# Reading an antibody interface on a Weeksellaceae carrier protein

The binder covers a largely helical surface of a carrier domain-containing protein from Weeksellaceae. There, a hydrophobic patch lies between a cluster of acidic side chains and a polar stretch where a helix runs into a loop. The binder is an antibody Fv.

Target sequence: MSVNEFIKNFQSQLENTDTAIEPETAYSKESYWDSLTAMVIKVMIEDEYGVDIEPEQITAFKDINELYSFIVEKKQ

Starting design: VH: QVQLVQSGAEVKKPGSSVKVSCKASGYTFTDYAISWVRQAPGQGLEWIGGIRIYSDRINYNAKFQGRVTITVDKSTTTAYMELSSLRSEDTAVYFCARLIHWRYRRGMDVWGQGTTVTVSS VL: DIQMTQSPSSLSASVGDRVTITCKASQSTVLGTAWYQQKPGKAPKFLIYAASNLESGVPDRFSGSGSGTDFTLTISSLQPEDFATYFCQQRRYRKFTFGQGTKLEIK

Structure prediction before any mutation:
């Protein structure tokens, strides 16, 4: 599993699937970030990675890298 | 225009295997998952397993683990489900279905026509 | 493993009736349930996602509600084409479970 695959999964859950996402993207500060998007990302993470994480935790991470690192650690 | 077309009916003997095909058209095959669901005569729907095409990740219902194999051929946009060690209780209509998982719209939105598999001695 | 229990198993109703079908999950669901309609000899048709959202082309006489473990499908004024079997479905970790079905028959 890779951060590039995670980014694709993350992008696919946004209303605009062409939104630019990079490992350093501070997603929770972007205009598309709201409570629905956080819940949808929680469900994607549960489905693709088997990791339970609350929307509040997802929102609190600095960027994609931090979120992805948490997921990788929890999968182990 | 989005369409899943399945292979034709099969009559099989106990102990043998069956391989059902599901040809997808009208959409980007790798953007979706394919699930397999069966329905025994007069019974409800039973999920067998599915595959996320982009990543080749497969998930099976534990009931079928060890007897079912799901594969895809991306070049022909075709999914396959093979069930081995067939028994009479495997007699059912087998469906493939496209799984949509965009935001909160999640479910099996397009279904194949079904493939009847009859297992009899 | 989540079990889905539908009530009733079968139901007789007349055109114009309001009908309600319930579905209970053995564990809480995250985004609610999906609902499907199946007519004899046909594949199921996707009706509702995330408990209450109608799939495109589904008549507005259909509605869904519920959260947690308890969900309902309501047909406000039954039409002849609505006589079918209805299934609820939940999903967890890409695993799917259907309810046993509710057969809706003409009285």
């Amino acid at each position: 599993m890779s951060v590039n695959e995670f980014i694709k999964n993350f992008q696919s859950q946004l209303e605009n699937t062409d939104t630019a996402i990079e490992p350093e993207t501070a997603y929770s500060k972007e205009s598309y970030w709201d409570s629905l998007t956080a819940m949808v990302i929680k469900v994607m993470i549960e489905d693709e990675y088997g990791v339970d994480i609350e929307p509040e935790q997802i929102t609190a991470f600095k960027d994609i890298n931090e979120l992805y690192s948490f997921i990788v650690e929890k999968k182990q | 225009q989005v369409q899943l077309v399945q292979s034709g009916a099969e009559v099989k003997k106990p102990g043998s295997s069956v391989k059902v095909s599901c040809k997808a058209s009208g959409y980007t095959f790798t953007d979706y998952a394919i699930s397999w669901v069966r329905q025994a005569p007069g019974q409800g729907l039973e999920w067998i397993g599915g595959i996320r095409i982009y990543s080749d990740r497969i998930n099976y219902n534990a009931k079928f683990q060890g007897r079912v194999t799901i594969t895809v051929d991306k070049s022909t946009t075709t999914a396959y489900m093979e069930l081995s060690s067939l028994r009479s209780e495997d007699t059912a209509v087998y469906f493939c279905a496209r799984l949509i998982h965009w935001r909160y719209r999640r479910g099996m939105d397009v279904w194949g026509q079904g493939t009847t598999v009859t297992v009899s001695s | 493993d989540i079990q889905m229990t539908q009530s009733p198993s079968s139901l007789s109703a007349s055109v114009g009736d309001r009908v309600t079908i319930t579905c209970k999950a053995s564990q809480s669901t995250v985004l609610g349930t999906a609902w499907y309609q199946q007519k004899p000899g046909k594949a199921p048709k996707f009706l509702i996602y995330a408990a209450s959202n109608l799939e495109s082309g589904v008549p507005d006489r259909f509605s869904g509600s519920g959260s947690g473990t308890d969900f309902t499908l309501t047909i406000s004024s039954l039409q002849p084409e609505d006589f079918a079997t209805y299934f609820c479905q939940q999903r967890r970790y890409r695993k799917f479970t259907f309810g046993q079905g509710t057969k809706l028959e003409i009285k």

All structures and outcomes here are computed rather than measured, so real binding may differ.

Binder residues carry H: for the heavy chain or L: for the light chain, and target residues have no prefix. Numbering is sequential along each chain. Each trial is compared with the reference, the best design so far, which is initially the starting design.

## Trial 1

Problem: H:W102Y and L:Y93F come together. In CDR-H3, H:Trp102 hydrogen-bonds to the Leu14 backbone and rests against Glu15. In CDR-L3, H:Tyr93 lies against Glu46 and Gly50 and hydrogen-bonds to Asp52. Is this variant at least as good as the reference?

Solution: Yes, it is predicted to surpass it, and both mutations carry forward. H:Tyr102 bonds to the backbones of Leu14 and Glu15. L:Phe93 lies against Glu46, Gly50 and Asp52, its backbone bonding to Glu46, while L:Arg92 gains a salt bridge to Asp52. Either mutation could be responsible.

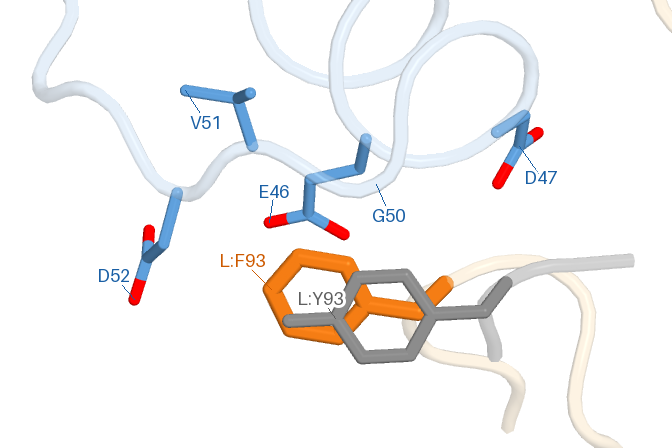
L:Y93F is shown near Glu46, Gly50 and Asp52, with the old side chain gray, the new one orange and target residues blue. Only one of the repeated predictions is pictured each time, with dashes for its possible hydrogen bonds; the text counts only contacts that most of the models share.

## Trial 2

Problem: L:F93T replaces the ring covering Glu46, Gly50 and Asp52 with a small polar side chain. Does it weaken binding?

Solution: Yes, predicted binding weakens. L:Thr93 makes only a backbone-to-backbone hydrogen bond with Asp47, and H:Tyr102 loses its Leu14 bond. Threonine is probably too small to cover this surface.

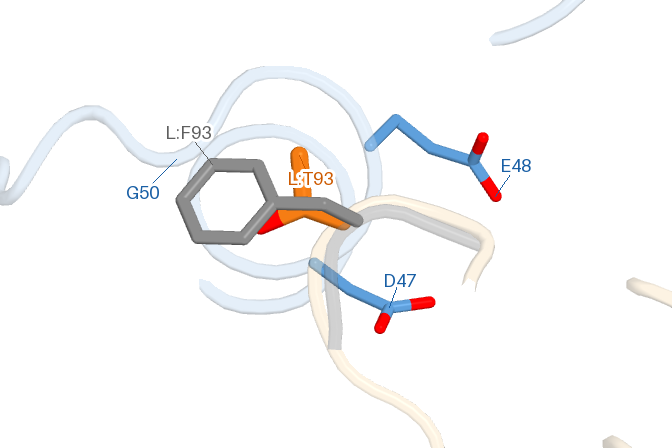
L:F93T is shown near Asp47, Glu48 and Gly50, with the old binder laid onto the new pose.

## Trial 3

Problem: H:Y102L removes the tyrosine that bonds to the Leu14 and Glu15 backbones. Does this damage binding?

Solution: It does; modelled binding suffers. H:Leu102 only grazes Ser12 and Gln13. Its side chain cannot hydrogen-bond, which likely loosens the hold on the target's loop.

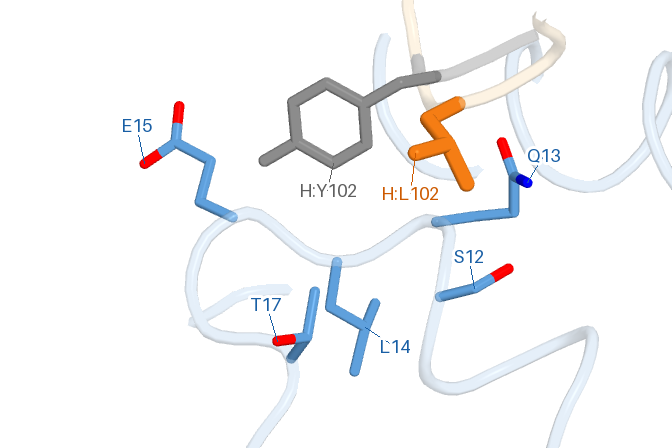
H:Y102L is shown with Ser12, Gln13, Leu14 and Glu15.

## Trial 4

Problem: L:R94G removes a CDR-L3 side chain. L:Arg94 leans on Asp47 and hydrogen-bonds to it through both backbone and side chain. How does binding shift, if at all?

Solution: It shifts upward in the prediction, and this variant becomes the reference. L:Gly94 keeps the backbone bond to Asp47 and L:Phe93 gains one, although salt bridges to Glu48 and Asp52 are lost elsewhere. Glycine's flexibility may let the loop settle more closely against Asp47.

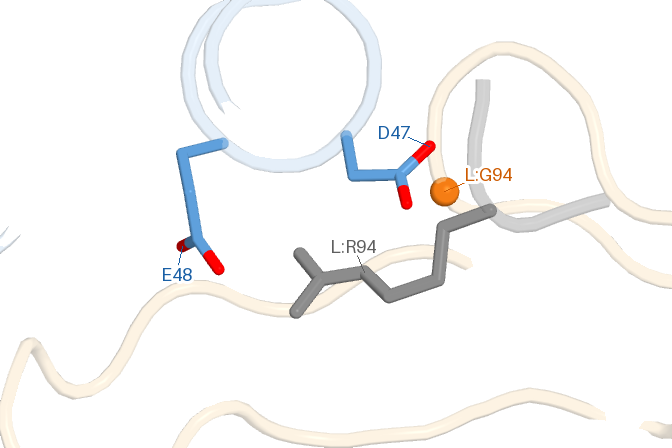
L:R94G is shown with Asp47 and Glu48.

## Trial 5

Problem: L:V30L lengthens a CDR-L1 residue that touches Met39, Lys42 and Val43. What follows for target engagement?

Solution: Little change is expected, and the reference stays. L:Leu30 touches Lys42 and Val43 but not Met39. Either hydrophobic side chain seems adequate here.

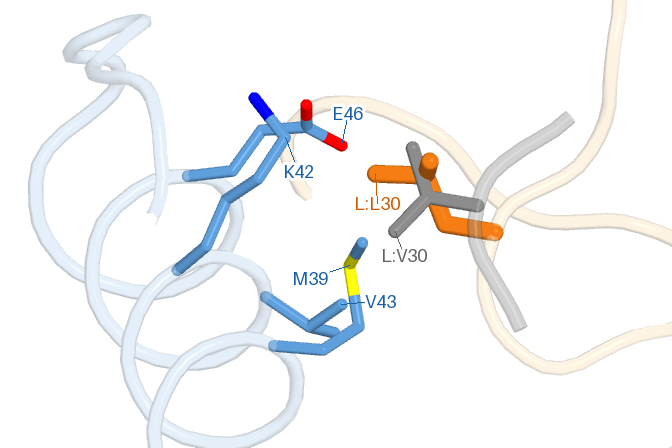
L:V30L is shown with Met39, Lys42 and Val43.

## Trial 6

Problem: H:R103N shortens a CDR-H3 residue. H:Arg103 hydrogen-bonds with Gln13 through backbone and side chain, and lies along Gln13, Glu15 and Val40. Does the variant retain less affinity than the reference?

Solution: Yes, it is predicted to retain less. H:Asn103 keeps only its backbone bond to Gln13, and neighbouring H:His101 and H:Tyr102 lose their hydrogen bonds to the target. The arginine may brace this whole stretch.

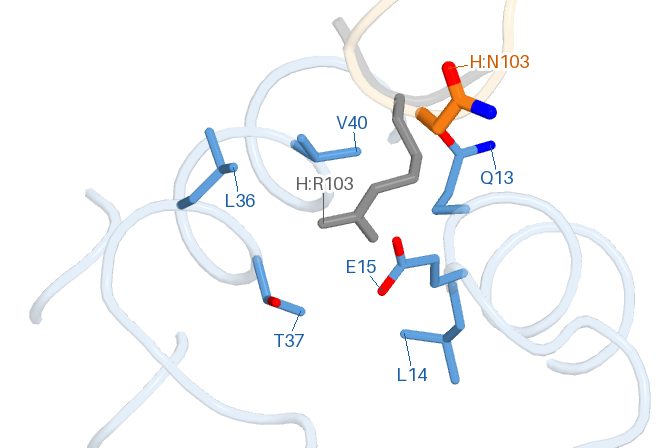
H:R103N is shown with Gln13, Glu15 and Val40.

## Trial 7

Problem: H:S55R is paired with H:Y102V. H:Ser55, in CDR-H2, hardly reaches Glu5, while H:Tyr102 bonds to the Leu14 and Glu15 backbones. Does the pair clear the bar set by the reference?

Solution: No, it is predicted to fall short. H:Arg55 bonds to the Glu48 backbone and meets Tyr49, but sits near the like charge of Lys75. H:Val102 only brushes Ser12 and Gln13. The lost tyrosine bonds echo trial 3, though either mutation may contribute.

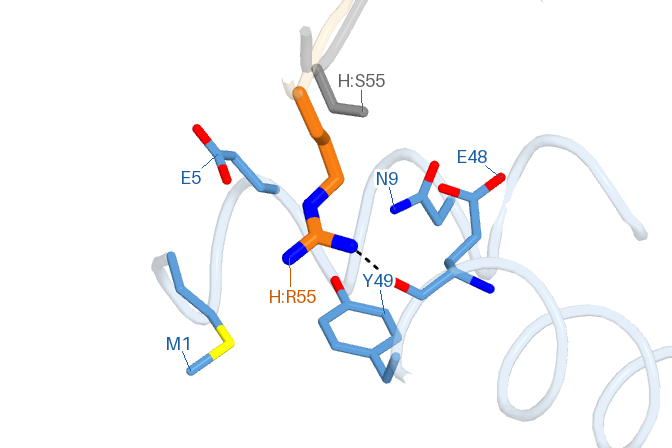
H:S55R is shown with Glu5, Glu48 and Tyr49.

## Trial 8

Problem: L:L31I comes with L:R91S. L:Leu31, in CDR-L1, rests on Met39 and Val43, and L:Arg91, in CDR-L3, forms a salt bridge with Asp47. Do these mutations weaken binding?

Solution: Yes, predicted binding weakens greatly. L:Ile31 scarcely meets Val43, and L:Ser91 scarcely meets Asp47. Hydrophobic packing and a charge pair disappear together, so their costs cannot be separated.

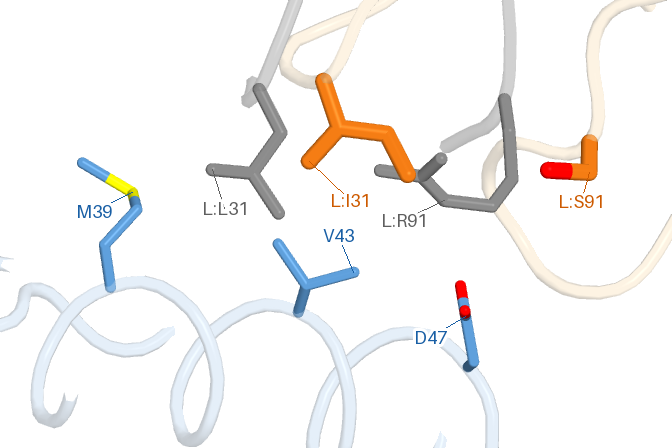
L:L31I and L:R91S are shown with Met39, Val43 and Asp47.

## Trial 9

Problem: H:Y54I replaces a CDR-H2 ring that lies against Lys8. Is binding harmed?

Solution: It is not; computed binding is about the same, and the reference stays. H:Ile54 makes no lasting target contact, which suggests that the Lys8 contact contributes little.

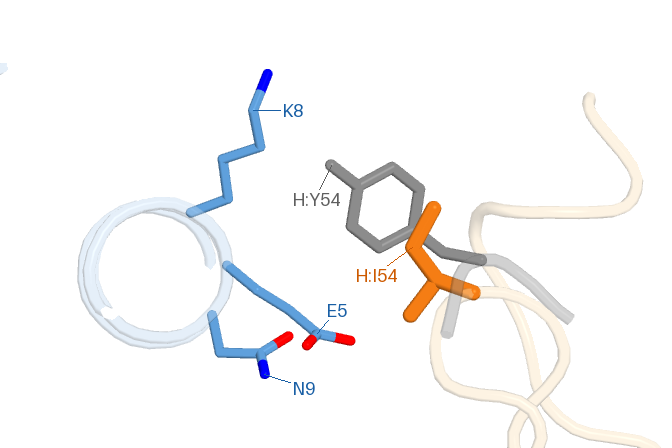
H:Y54I is shown with Glu5, Lys8 and Asn9.

## Trial 10

Problem: H:R106Y changes a CDR-H3 arginine that hydrogen-bonds to Gln13, rests on Val43 and forms a salt bridge with Asp47. Which way does binding move, if either?

Solution: It is predicted to move downward. H:Tyr106 still touches Val43 and hydrogen-bonds to Asp47, but the salt bridge and Gln13 bond are gone. A neutral hydroxyl is probably a poorer partner for this acid than a positive charge.

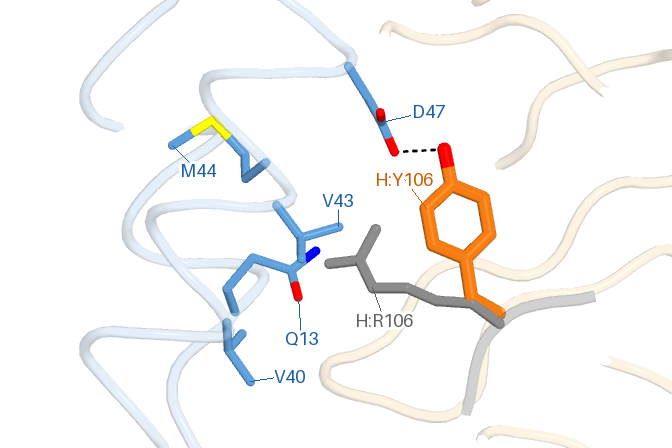
H:R106Y is shown with Gln13, Val43 and Asp47.

## Trial 11

Problem: H:R103H and L:F93S replace the arginine spanning Gln13, Glu15 and Val40 and the ring over Glu46, Gly50 and Asp52. What is the consequence for engagement?

Solution: Much weaker engagement is expected. H:His103 contacts Gln13, Leu14 and Glu15 but misses Val40, and H:Tyr102 loses its bonds to the loop. L:Ser93 merely skims Glu46 and Asp47. Both positions proved sensitive earlier, so both may share the cost.

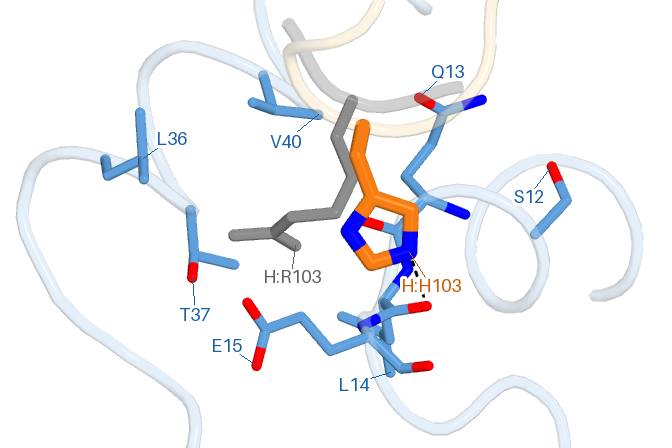
H:R103H is shown with Gln13, Leu14, Glu15 and Val40.

## Trial 12

Problem: L:R91Y puts a neutral ring in place of the light-chain arginine paired with Asp47. Does this variant hold less affinity than the reference?

Solution: Yes, its predicted affinity is lower. L:Tyr91 lies against Val43 instead, and L:Phe93 loses its backbone bond to Asp47. The added packing apparently does not repay the lost salt bridge.

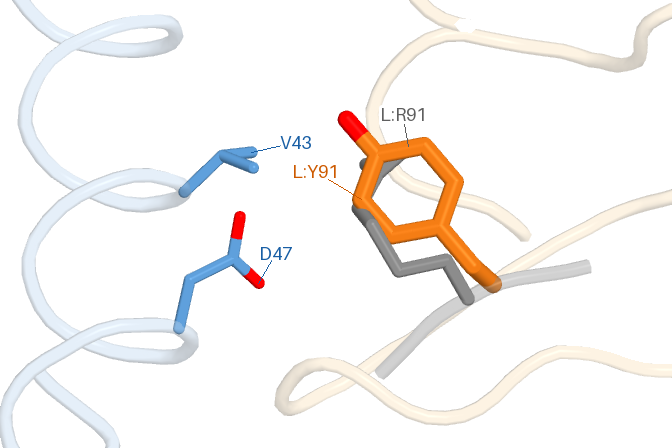
L:R91Y is shown with Val43 and Asp47.

## Trial 13

Problem: H:R103K keeps the positive charge of the arginine lying along Gln13, Glu15 and Val40. Does the variant at least match the reference?

Solution: No, it is predicted to fall far short. H:Lys103 touches only Gln13 and lacks the side-chain bond to its backbone, while H:Tyr102 again loses its bonds. Charge alone seems insufficient; arginine's reach and flat, hydrogen-bonding guanidinium group likely matter.

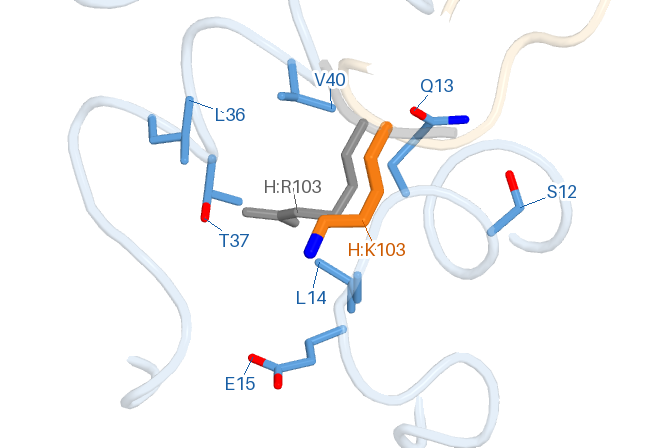
H:R103K is shown with Gln13, Glu15 and Val40.

## Trial 14

Problem: H:Y104I exchanges a CDR-H3 ring resting on Leu36 for a smaller, branched side chain. Does it weaken binding?

Solution: No, it strengthens predicted binding, and this variant becomes the reference. H:Ile104 only lightly touches Leu36 and Val40, while H:Tyr54 gains contact with Glu5. These contacts do not clearly explain the gain.

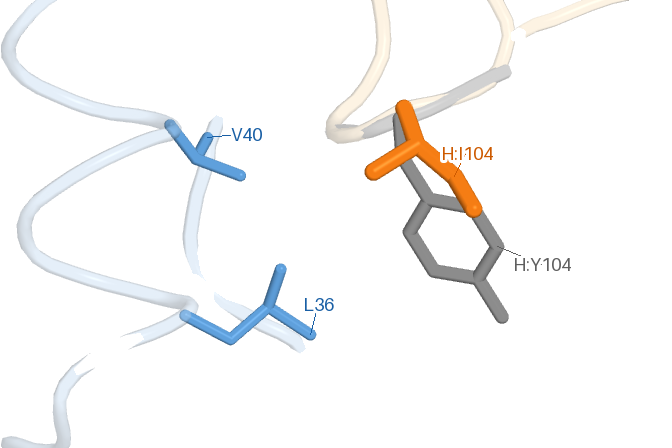
H:Y104I is shown with Leu36 and Val40.

## Trial 15

Problem: L:G32I accompanies L:R91S. L:Gly32, in CDR-L1, has no stable target contact, while L:Arg91 pairs with Asp47. Does the combination damage binding?

Solution: It does; modelled binding suffers severely. L:Ile32 reaches Val43, but L:Ser91 leaves Asp47, and CDR-H3 loses a bond to Leu14 and packing against Val40. The missing salt bridge is a plausible cause, though added bulk at L:32 may also hurt.

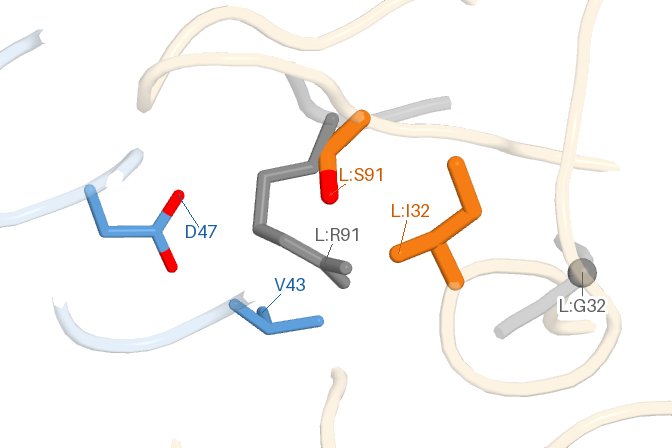
L:R91S and L:G32I are shown with Val43 and Asp47.

## Trial 16

Problem: H:R57Y replaces a CDR-H2 arginine that forms a salt bridge with Glu5, leans on Glu48 and bonds to its backbone. How does binding shift, if at all?

Solution: It shows no clear predicted shift, and the reference stays. H:Tyr57 only grazes Asp47 and Glu48. The arginine's contacts vary among earlier variants, so they may be loosely held and worth little.

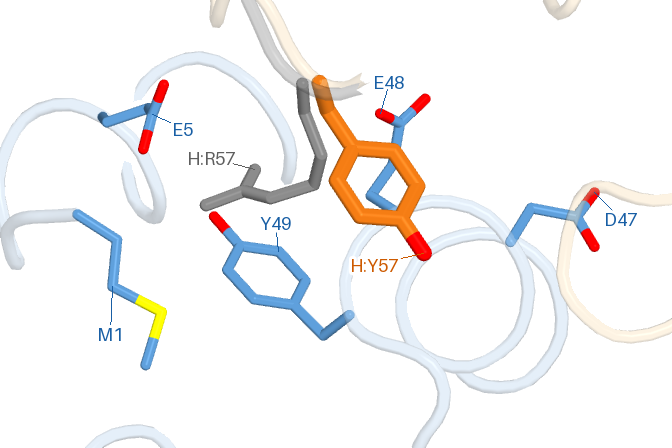
H:R57Y is shown with Glu5, Asp47 and Glu48.

## Trial 17

Problem: H:R103S places a small polar residue where arginine contacts Gln13, Glu15 and Val40. What happens to target engagement?

Solution: Far weaker engagement is predicted. H:Ser103 retains only its backbone bond to Gln13, while H:His101 loses its Gln13 bond and H:Tyr102 its Leu14 bond. This again suggests that arginine supports its neighbours.

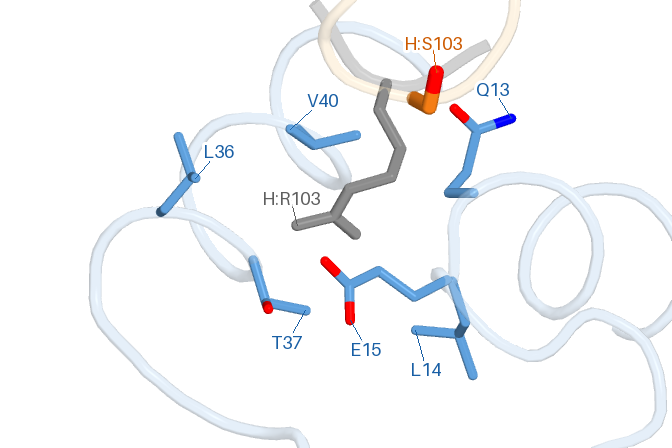
H:R103S is shown with Gln13, Leu14, Glu15 and Val40.

## What this target wants from a binder

The best design in the series is the trial 14 variant, which carries H:W102Y, H:Y104I, L:Y93F and L:R94G. It ranks far above the starting design, and its interface is predicted with confidence.

Final design: VH: QVQLVQSGAEVKKPGSSVKVSCKASGYTFTDYAISWVRQAPGQGLEWIGGIRIYSDRINYNAKFQGRVTITVDKSTTTAYMELSSLRSEDTAVYFCARLIHYRIRRGMDVWGQGTTVTVSS VL: DIQMTQSPSSLSASVGDRVTITCKASQSTVLGTAWYQQKPGKAPKFLIYAASNLESGVPDRFSGSGSGTDFTLTISSLQPEDFATYFCQQRRFGKFTFGQGTKLEIK

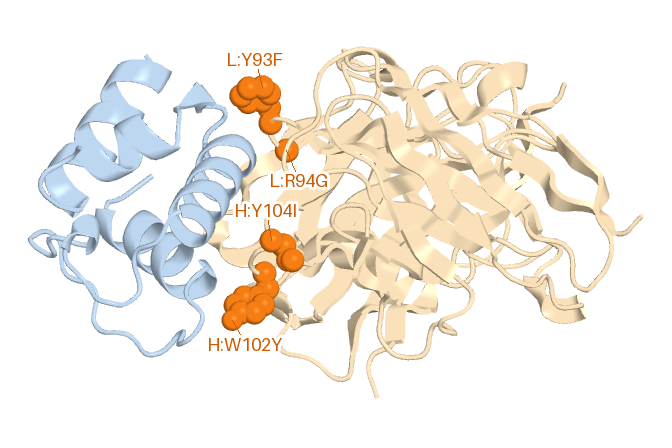
The whole final complex is shown with the target pale blue, the binder pale orange and the side chains that differ from the start as orange spheres.

The predictions favor an interface carried by CDR-H3 and CDR-L3. Along Gln13, Leu14 and Glu15, they favor arginine at H:103 and a hydrogen-bonding aromatic, such as tyrosine, at H:102. At Asp47, they favor positive charge from arginines at H:106 and L:91. Nearby, they prefer a phenylalanine ring at L:93 over Glu46, Gly50 and Asp52, followed by glycine at L:94.

Isoleucine is preferred to tyrosine at H:104. Leucine at L:31 covers Met39 and Val43, though its contribution is never isolated. L:30, H:54 and H:57 tolerate the substitutions tried.

The predictions disfavor neutral replacements for the arginines at H:106 and L:91, aliphatic side chains at H:102 and small polar ones at L:93. They also disfavor every variant tried without H:Arg103, even the one that keeps its charge with lysine.